# Minibinder substitutions against a pyridoxamine 5'-phosphate oxidase domain protein

The target is a pyridoxamine 5'-phosphate oxidase N-terminal domain-containing protein from unclassified Chloroflexota.

Target sequence: MNSRRTTKPKTTKKSASAGAGGPDGAAAPRATRPRMPKGYGVPKTERGMMPWATTRKMLERAQSYWLVTIDADGKPHLVGQWGAWIDERWYFEGGEDTKWARNVAREPRIAVGAESGTTAVMIEGRAERVPTVDRPTAQRITKQYGVKYGRTYKYRPKPEQWEKGGYVLTPAKVFAWDVRGFPRTVTRYQFGG

Starting binder: SRRRRYFIKKLQQLFAKAQDDDTDREELLQEVKKLQKEIDDDDGNNSDLMTAAHQLLQQVRSR

Predicted structure:
Amino acid sequence: MNSRRTTKPKTTKKSASAGAGGPDGAAAPRATRPRMPKGYGVPKTERGMMPWATTRKMLERAQSYWLVTIDADGKPHLVGQWGAWIDERWYFEGGEDTKWARNVAREPRIAVGAESGTTAVMIEGRAERVPTVDRPTAQRITKQYGVKYGRTYKYRPKPEQWEKGGYVLTPAKVFAWDVRGFPRTVTRYQFGG
Amino acid sequence: SRRRRYFIKKLQQLFAKAQDDDTDREELLQEVKKLQKEIDDDDGNNSDLMTAAHQLLQQVRSR
Repeated sequence: MNSRRTTKPKTTKKSASAGAGGPDGAAAPRATRPRMPKGYGVPKTERGMMPWATTRKMLERAQSYWLVTIDADGKPHLVGQWGAWIDERWYFEGGEDTKWARNVAREPRIAVGAESGTTAVMIEGRAERVPTVDRPTAQRITKQYGVKYGRTYKYRPKPEQWEKGGYVLTPAKVFAWDVRGFPRTVTRYQFGG
Repeated sequence: SRRRRYFIKKLQQLFAKAQDDDTDREELLQEVKKLQKEIDDDDGNNSDLMTAAHQLLQQVRSR
């Protein structure tokens, strides 16, 4: 057993670099237990927490997202959205005259929910409209859209559409769980700069 | 089921029309709104299809 443990380091540079060394190059968030009231059964130890790579894959594969924005009176507005998870940011589109877009322009703090299979993910962060997206990123966004929406809906946007801009969520905190193994799978991810 | 297949086929047709510069935008908008009502009136769980219809509506109104 001892010799097996000493061989791990080289091939596992590893948990620290799993998200950072991934295809998108973005730094991995820190995974912790969320602070929950007593009696919810969430363990104090890290055993059973969802790895970020697992949660990221769910976000990349999610078909629909629930977007919550804040209106002028401080009331929530909820709408279904399509989108793509690229480089630890969520890209989405729609008209600037929509209620959610007007809300974002005034108050950029938003929440986003996504569900796929047995996994639920809840995101808190800030959204903004960006006037351009570089072509490599636009290509990745539209590839993900094509995978998600091309077969079922025959919607395959071109990179040129996204190069003219869109909306981007930069996450601050993400919460996730998988009902298979709940509550041991409950995990918080903190994004920090 | 047959109702979901019908809705998906209609969505596909309307997405194609939305990308065609020659399509009457007001007529297309009416078709999208009619489809949204049909989906909303259906007893099934069609939240995914309603999200797709909303995306389509945003495309028609913004383009």

Every structure and outcome here reflects how a prediction model sees the interface, and none comes from a laboratory measurement.

## The C-terminus and helix 3

The first mutant, R63M, is predicted to impair binding severely relative to its parent, the best design so far and here the starting binder. R63 ends the binder chain and makes no lasting contact with the target, yet with methionine there the complex cannot be modelled reliably. The contacts offer no explanation.

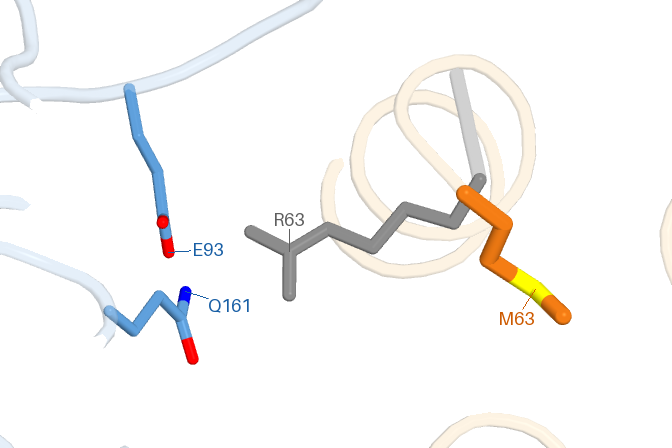
R63M with target E93 and Q161, showing the old side chain in gray, the new one in orange and target residues in blue. Only one of the repeated predictions is pictured each time, with dashes for its possible hydrogen bonds; a bond that most other predictions lack is treated as absent in the text.

T51P is computed to be unfavorable. In binder helix 3, T51 rests against target G80 and Q81, whereas proline only grazes target W82. Binder Q58 and Q59 pick up hydrogen bonds to target Q81 and Q161, respectively, but these apparently do not compensate. Proline lacks the backbone NH that a helix uses, so it may disturb the helix as well as giving up threonine's contacts.

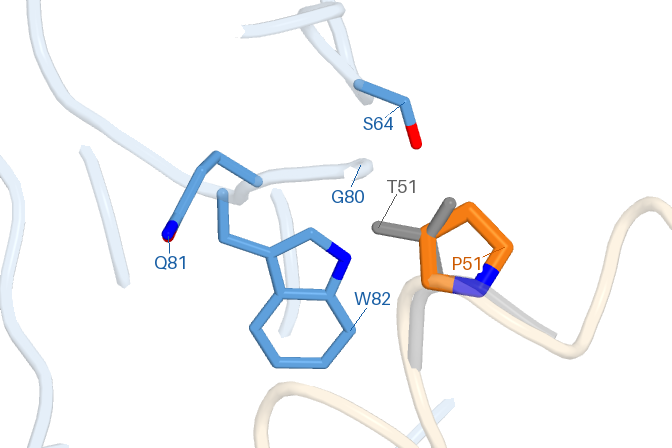
T51P with target S64, G80, Q81 and W82.

With Q55L+Q58W, the binder is expected to be much weaker, and no trustworthy placement emerges. In the parent, helix 3 residue Q55 hydrogen-bonds to target Q81 and touches W82, while Q58 lies against target G94 and T98 and hydrogen-bonds to W100. Replacing both amides with hydrophobic groups might cost those bonds or crowd the surface, but the two effects cannot be separated.

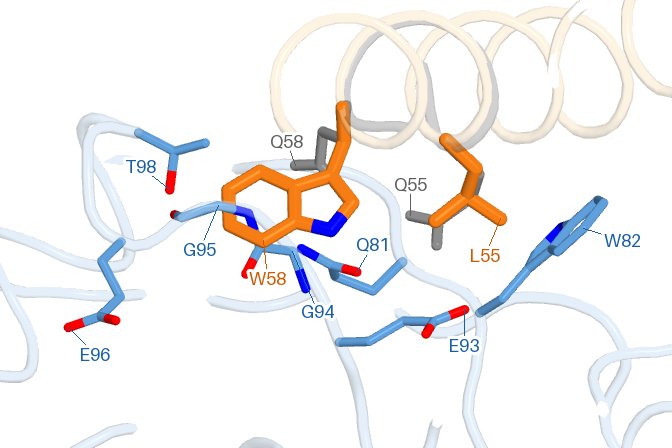
Q55L+Q58W laid onto the parent's pose, with target Q81, W82, G94 and T98.

## Helix 1 and the C-terminus

I8Y leaves predicted binding essentially unchanged. Binder I8, in helix 1, only brushes target T152, and tyrosine makes fuller contact with both T152 and Y153. Meanwhile, binder L49 loses its contact with Y153, so the gain may be no more than a trade. The parent is kept.

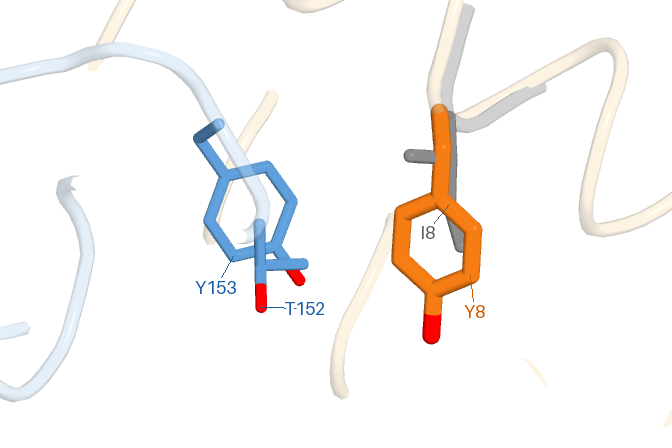
I8Y with target T152 and Y153.

R63S is computed to be neutral, and it too is set aside. Neither arginine nor serine holds a steady contact with the target from the binder's terminus. Since serine also removes the positive side chain, loss of charge is unlikely to account for the R63M result.

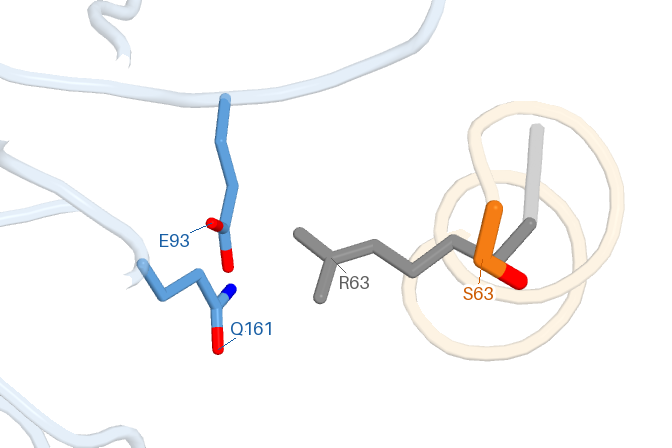
R63S with target E93 and Q161.

## Around target Y153, W82 and G94

I8A+L11F+Q58W is computed to be strongly unfavorable, leaving the binder's position uncertain. The mutant trims the marginal contact of binder I8 with target T152, enlarges binder L11 where it meets target Y153, and again replaces Q58 with an indole. Tryptophan at 58 is common to this mutant and Q55L+Q58W, which makes it a suspect, although neither tests it alone.

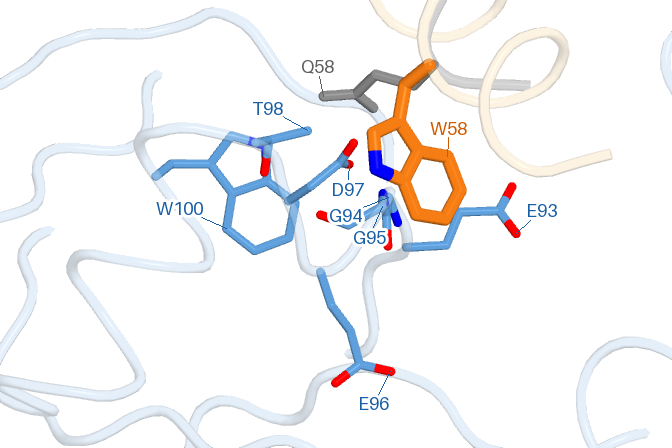
Q58W from I8A+L11F+Q58W laid onto the parent's pose, with target G94, T98 and W100.

Q58Y is predicted to improve binding and becomes the parent. Tyrosine gives up glutamine's contacts with target T98 and W100 and lies along target E93, G94 and G95. Glycines leave the backbone exposed, which plausibly suits a flat ring of this size. Nearby, binder Q55 switches its hydrogen bond from target Q81 to E93, and binder T51 adds a contact with target W82.

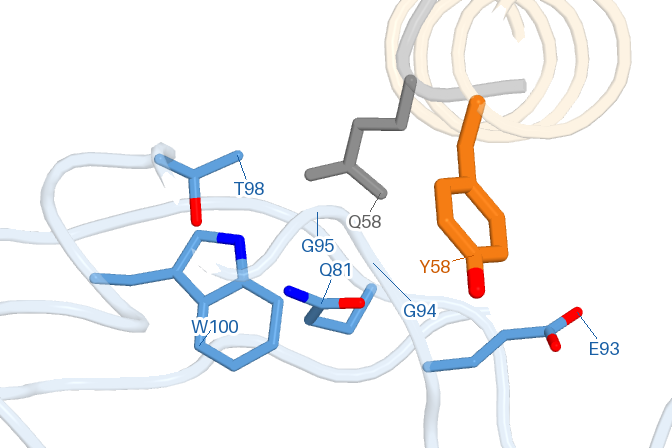
Q58Y with target E93, G94, G95, T98 and W100.

A far weaker binder is expected from F15M. In helix 1, F15 sits among the target aromatics W82, Y153 and Y155, and methionine retains W82 and Y155 but loses Y153. Binder Q55 also leaves target E93 and returns to Q81. A flexible thioether probably cannot fill this aromatic cluster as well as a broad, rigid ring does.

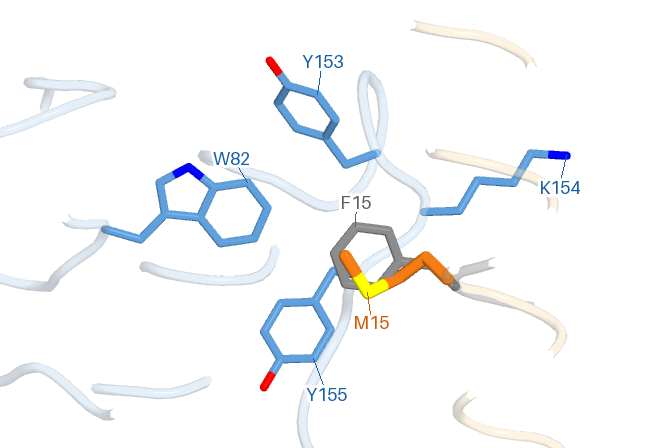
F15M with target W82, Y153, K154 and Y155.

Q12V+D48S+R61I is predicted to impair binding greatly, and it yields no dependable complex. Binder Q12 hydrogen-bonds to the backbone of target T152 and lies against Y153 and K154. On helix 3, D48 skims target S64 and Y153, while R61 forms a salt bridge with target D97. Valine and isoleucine cannot supply those polar interactions, but the loss cannot be assigned to any one substitution.

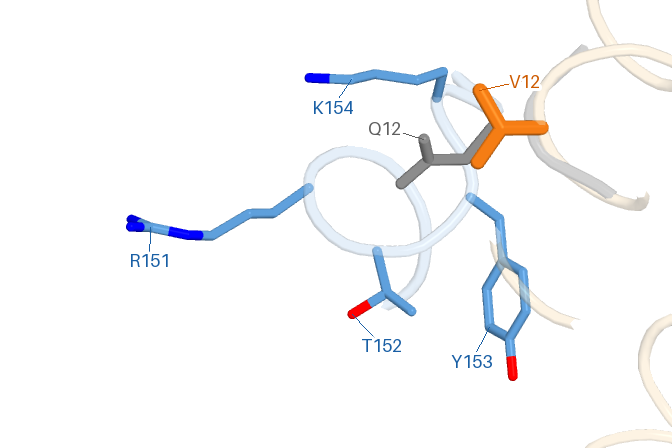
Q12V from Q12V+D48S+R61I, with target R151, T152, Y153 and K154.

F15Y+Q59I is computed to be unfavorable. Tyrosine at 15 keeps the contacts with target W82, Y153 and Y155. Isoleucine at 59 still touches target Y155 but forfeits the hydrogen bonds that Q59 makes in this parent to target E93, Y155 and Q161. Other helix 3 contacts rearrange, with binder S47 leaving target W66 and binder T51 leaving target W82. The added hydroxyl could be responsible, as could the β-branched isoleucine, which suits a helix less well than glutamine.

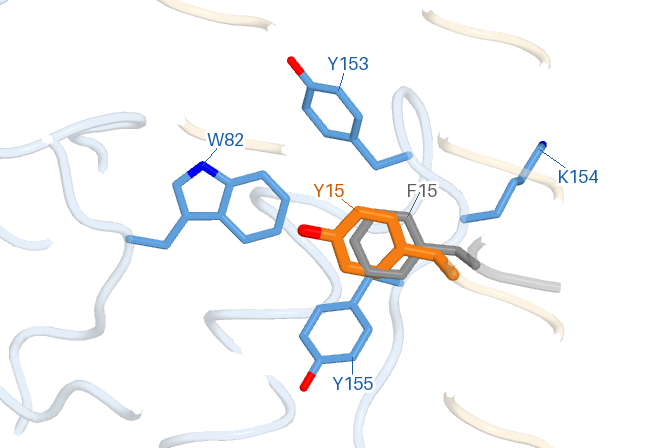
F15Y from F15Y+Q59I, with target W82, Y153, K154 and Y155.

## The surface at target Q81 and the loop around K154

For T51Y, the computed effect is highly unfavorable, with no convincing docked arrangement. Binder T51 fits against target G80, Q81 and W82, where there is probably too little room for a phenol ring. Taken with T51P, this suggests a need for a compact side chain that leaves the helical backbone intact.

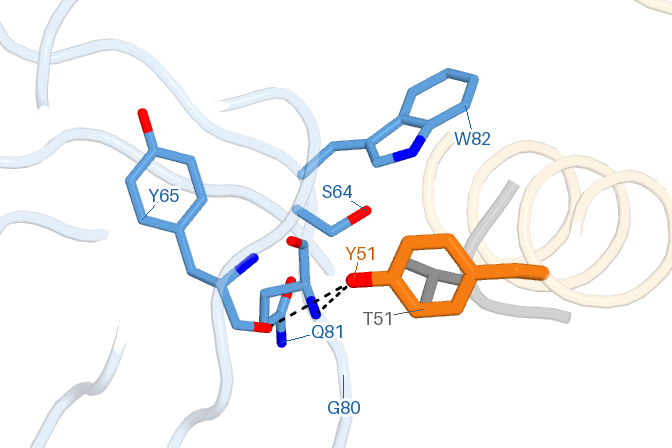
T51Y with target S64, G80, Q81 and W82.

A16L+Q55K is expected to be a stronger binder, and both substitutions are carried forward. Binder A16 has no stable partner, whereas leucine reaches target K154. Q55 touches target W82 and hydrogen-bonds to E93. Lysine keeps W82 and hydrogen-bonds to both target Q81 and the E93 backbone, a span that probably suits its long chain and terminal amine.

Binder Q19 now engages the backbone of target K154 and touches Y155, and binder Q12 settles against target T152, while binder Q59 loses its bonds to target E93 and Q161. Both helices gain contacts, so neither substitution can take the credit alone.

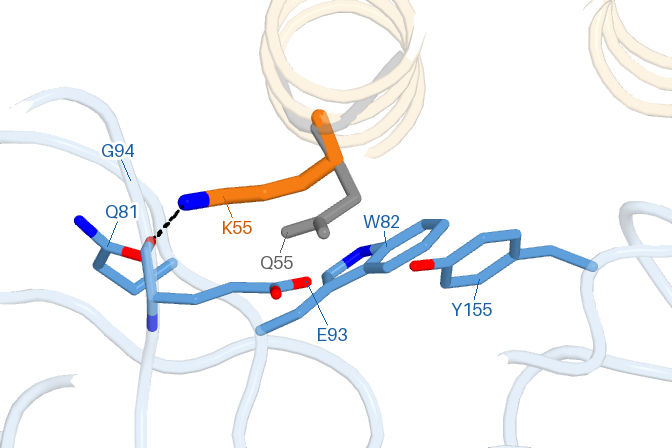
Q55K from A16L+Q55K, with target Q81, W82 and E93.

Q12W+Y58L is predicted to impair binding sharply, and the model cannot place the binder with any assurance. Tryptophan replaces the amide that bonds to the backbone of target T152, while leucine removes the ring lying over target E93, G94 and G95. Either change could plausibly unsettle its end of the interface.

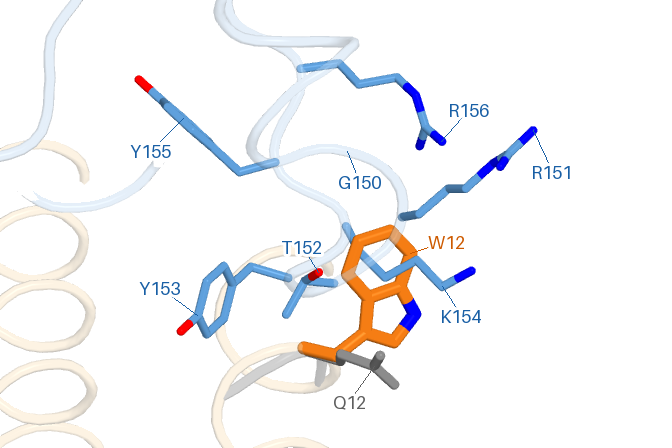
Q12W from Q12W+Y58L laid onto the parent's pose, with target T152, Y153 and K154.

L49K is expected to be a much weaker binder, again without a credible bound structure. In the parent, this helix 3 leucine leans against target Y153. Lysine may put a charge where a nonpolar surface is needed, or disturb the binder's own helix packing. The lost contact alone seems insufficient as a cause, since I8Y also loses it with no predicted penalty.

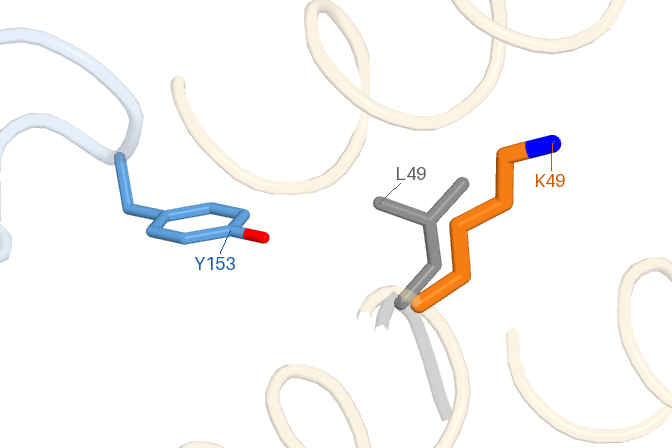
L49K laid onto the parent's pose, with target Y153.

Q12F+Q19M+D48F is computed to be very unfavorable, and its binding mode is unresolved. In the parent, binder Q12 hydrogen-bonds to the target backbone at T152, and binder Q19 does so at K154 and R156. Phenylalanine and methionine cannot stand in for those amides, and D48F adds bulk where aspartate scarcely meets target S64 and Y153. Every mutant replacing Q12 fares badly in the predictions, though always alongside other substitutions.

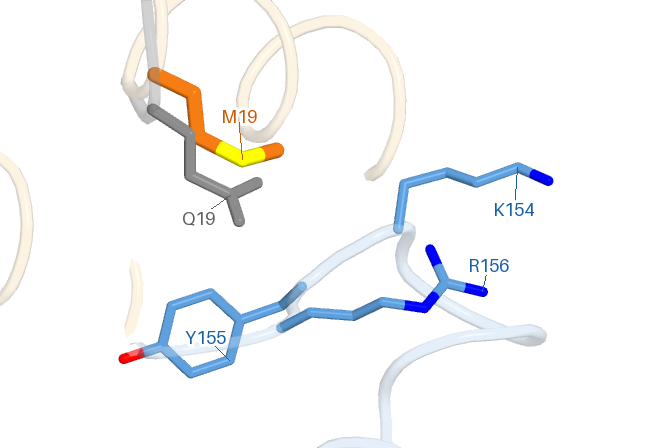
Q19M from Q12F+Q19M+D48F laid onto the parent's pose, with target K154, Y155 and R156.

## Helix 2 and the contact with target Y155

R25K+V32A+Q59L is predicted to improve binding, and all three substitutions are kept. Binder positions 25 and 32, in helix 2, make no consistent target contact before or after. Leucine at 59 stays against target Y155 without glutamine's hydrogen bond, and binder R61 loses its salt bridge to target D97.

The contacts show no obvious gain. Leucine favors a helix more than isoleucine does, which might help explain the contrast with F15Y+Q59I, but the parents and accompanying substitutions differ, and helix 2 could contribute indirectly.

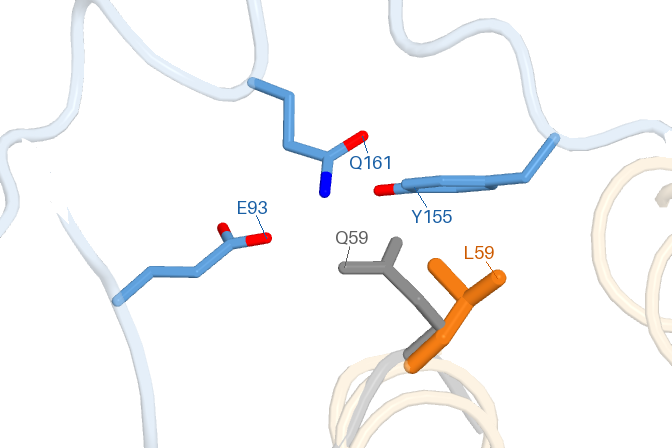
Q59L from R25K+V32A+Q59L, with target E93, Y155 and Q161.

## What this target wants from a binder

The best design overall carries A16L+R25K+V32A+Q55K+Q58Y+Q59L. It is expected to be a far stronger binder than the starting design, and its interface is modelled with confidence.

Final binder: SRRRRYFIKKLQQLFLKAQDDDTDKEELLQEAKKLQKEIDDDDGNNSDLMTAAHKLLYLVRSR

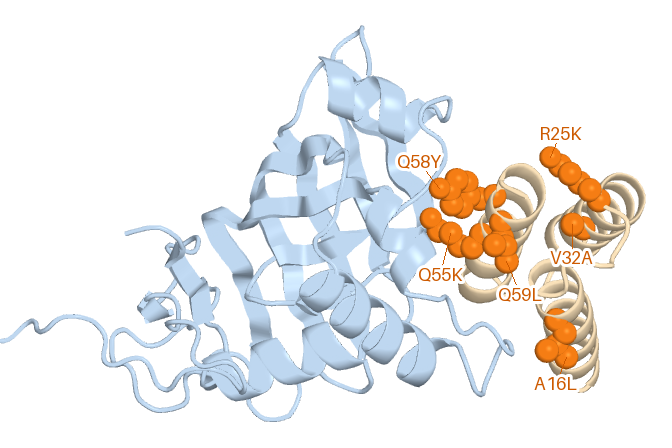
The whole final complex, with the target in pale blue, the binder in pale orange and side chains that differ from the start as orange spheres.

The predictions favor a nonpolar center built around target W82, Y153 and Y155. Binder F15 meets these rings, supported by L11, L49, A52 and L59, while L16 extends the contact to target K154. Along that edge, the models favor glutamines at binder positions 12 and 19, whose amides bond to the target backbone.

On helix 3, they favor compact threonine at 51 against target G80 to W82, a long hydrogen-bond donor such as lysine at 55, and tyrosine at 58 over target E93 to G95, with binder S47 touching target W66. The support for L16, K55, L59 and the two glutamines comes from combined substitutions, so their individual contributions remain uncertain.

Single substitutions argue against methionine at binder position 15, lysine at 49, proline or tyrosine at 51 and, for no evident reason, methionine at 63. More tentatively, the predictions disfavor hydrophobic replacements for Q12 and Q19, and tryptophan or leucine at 58.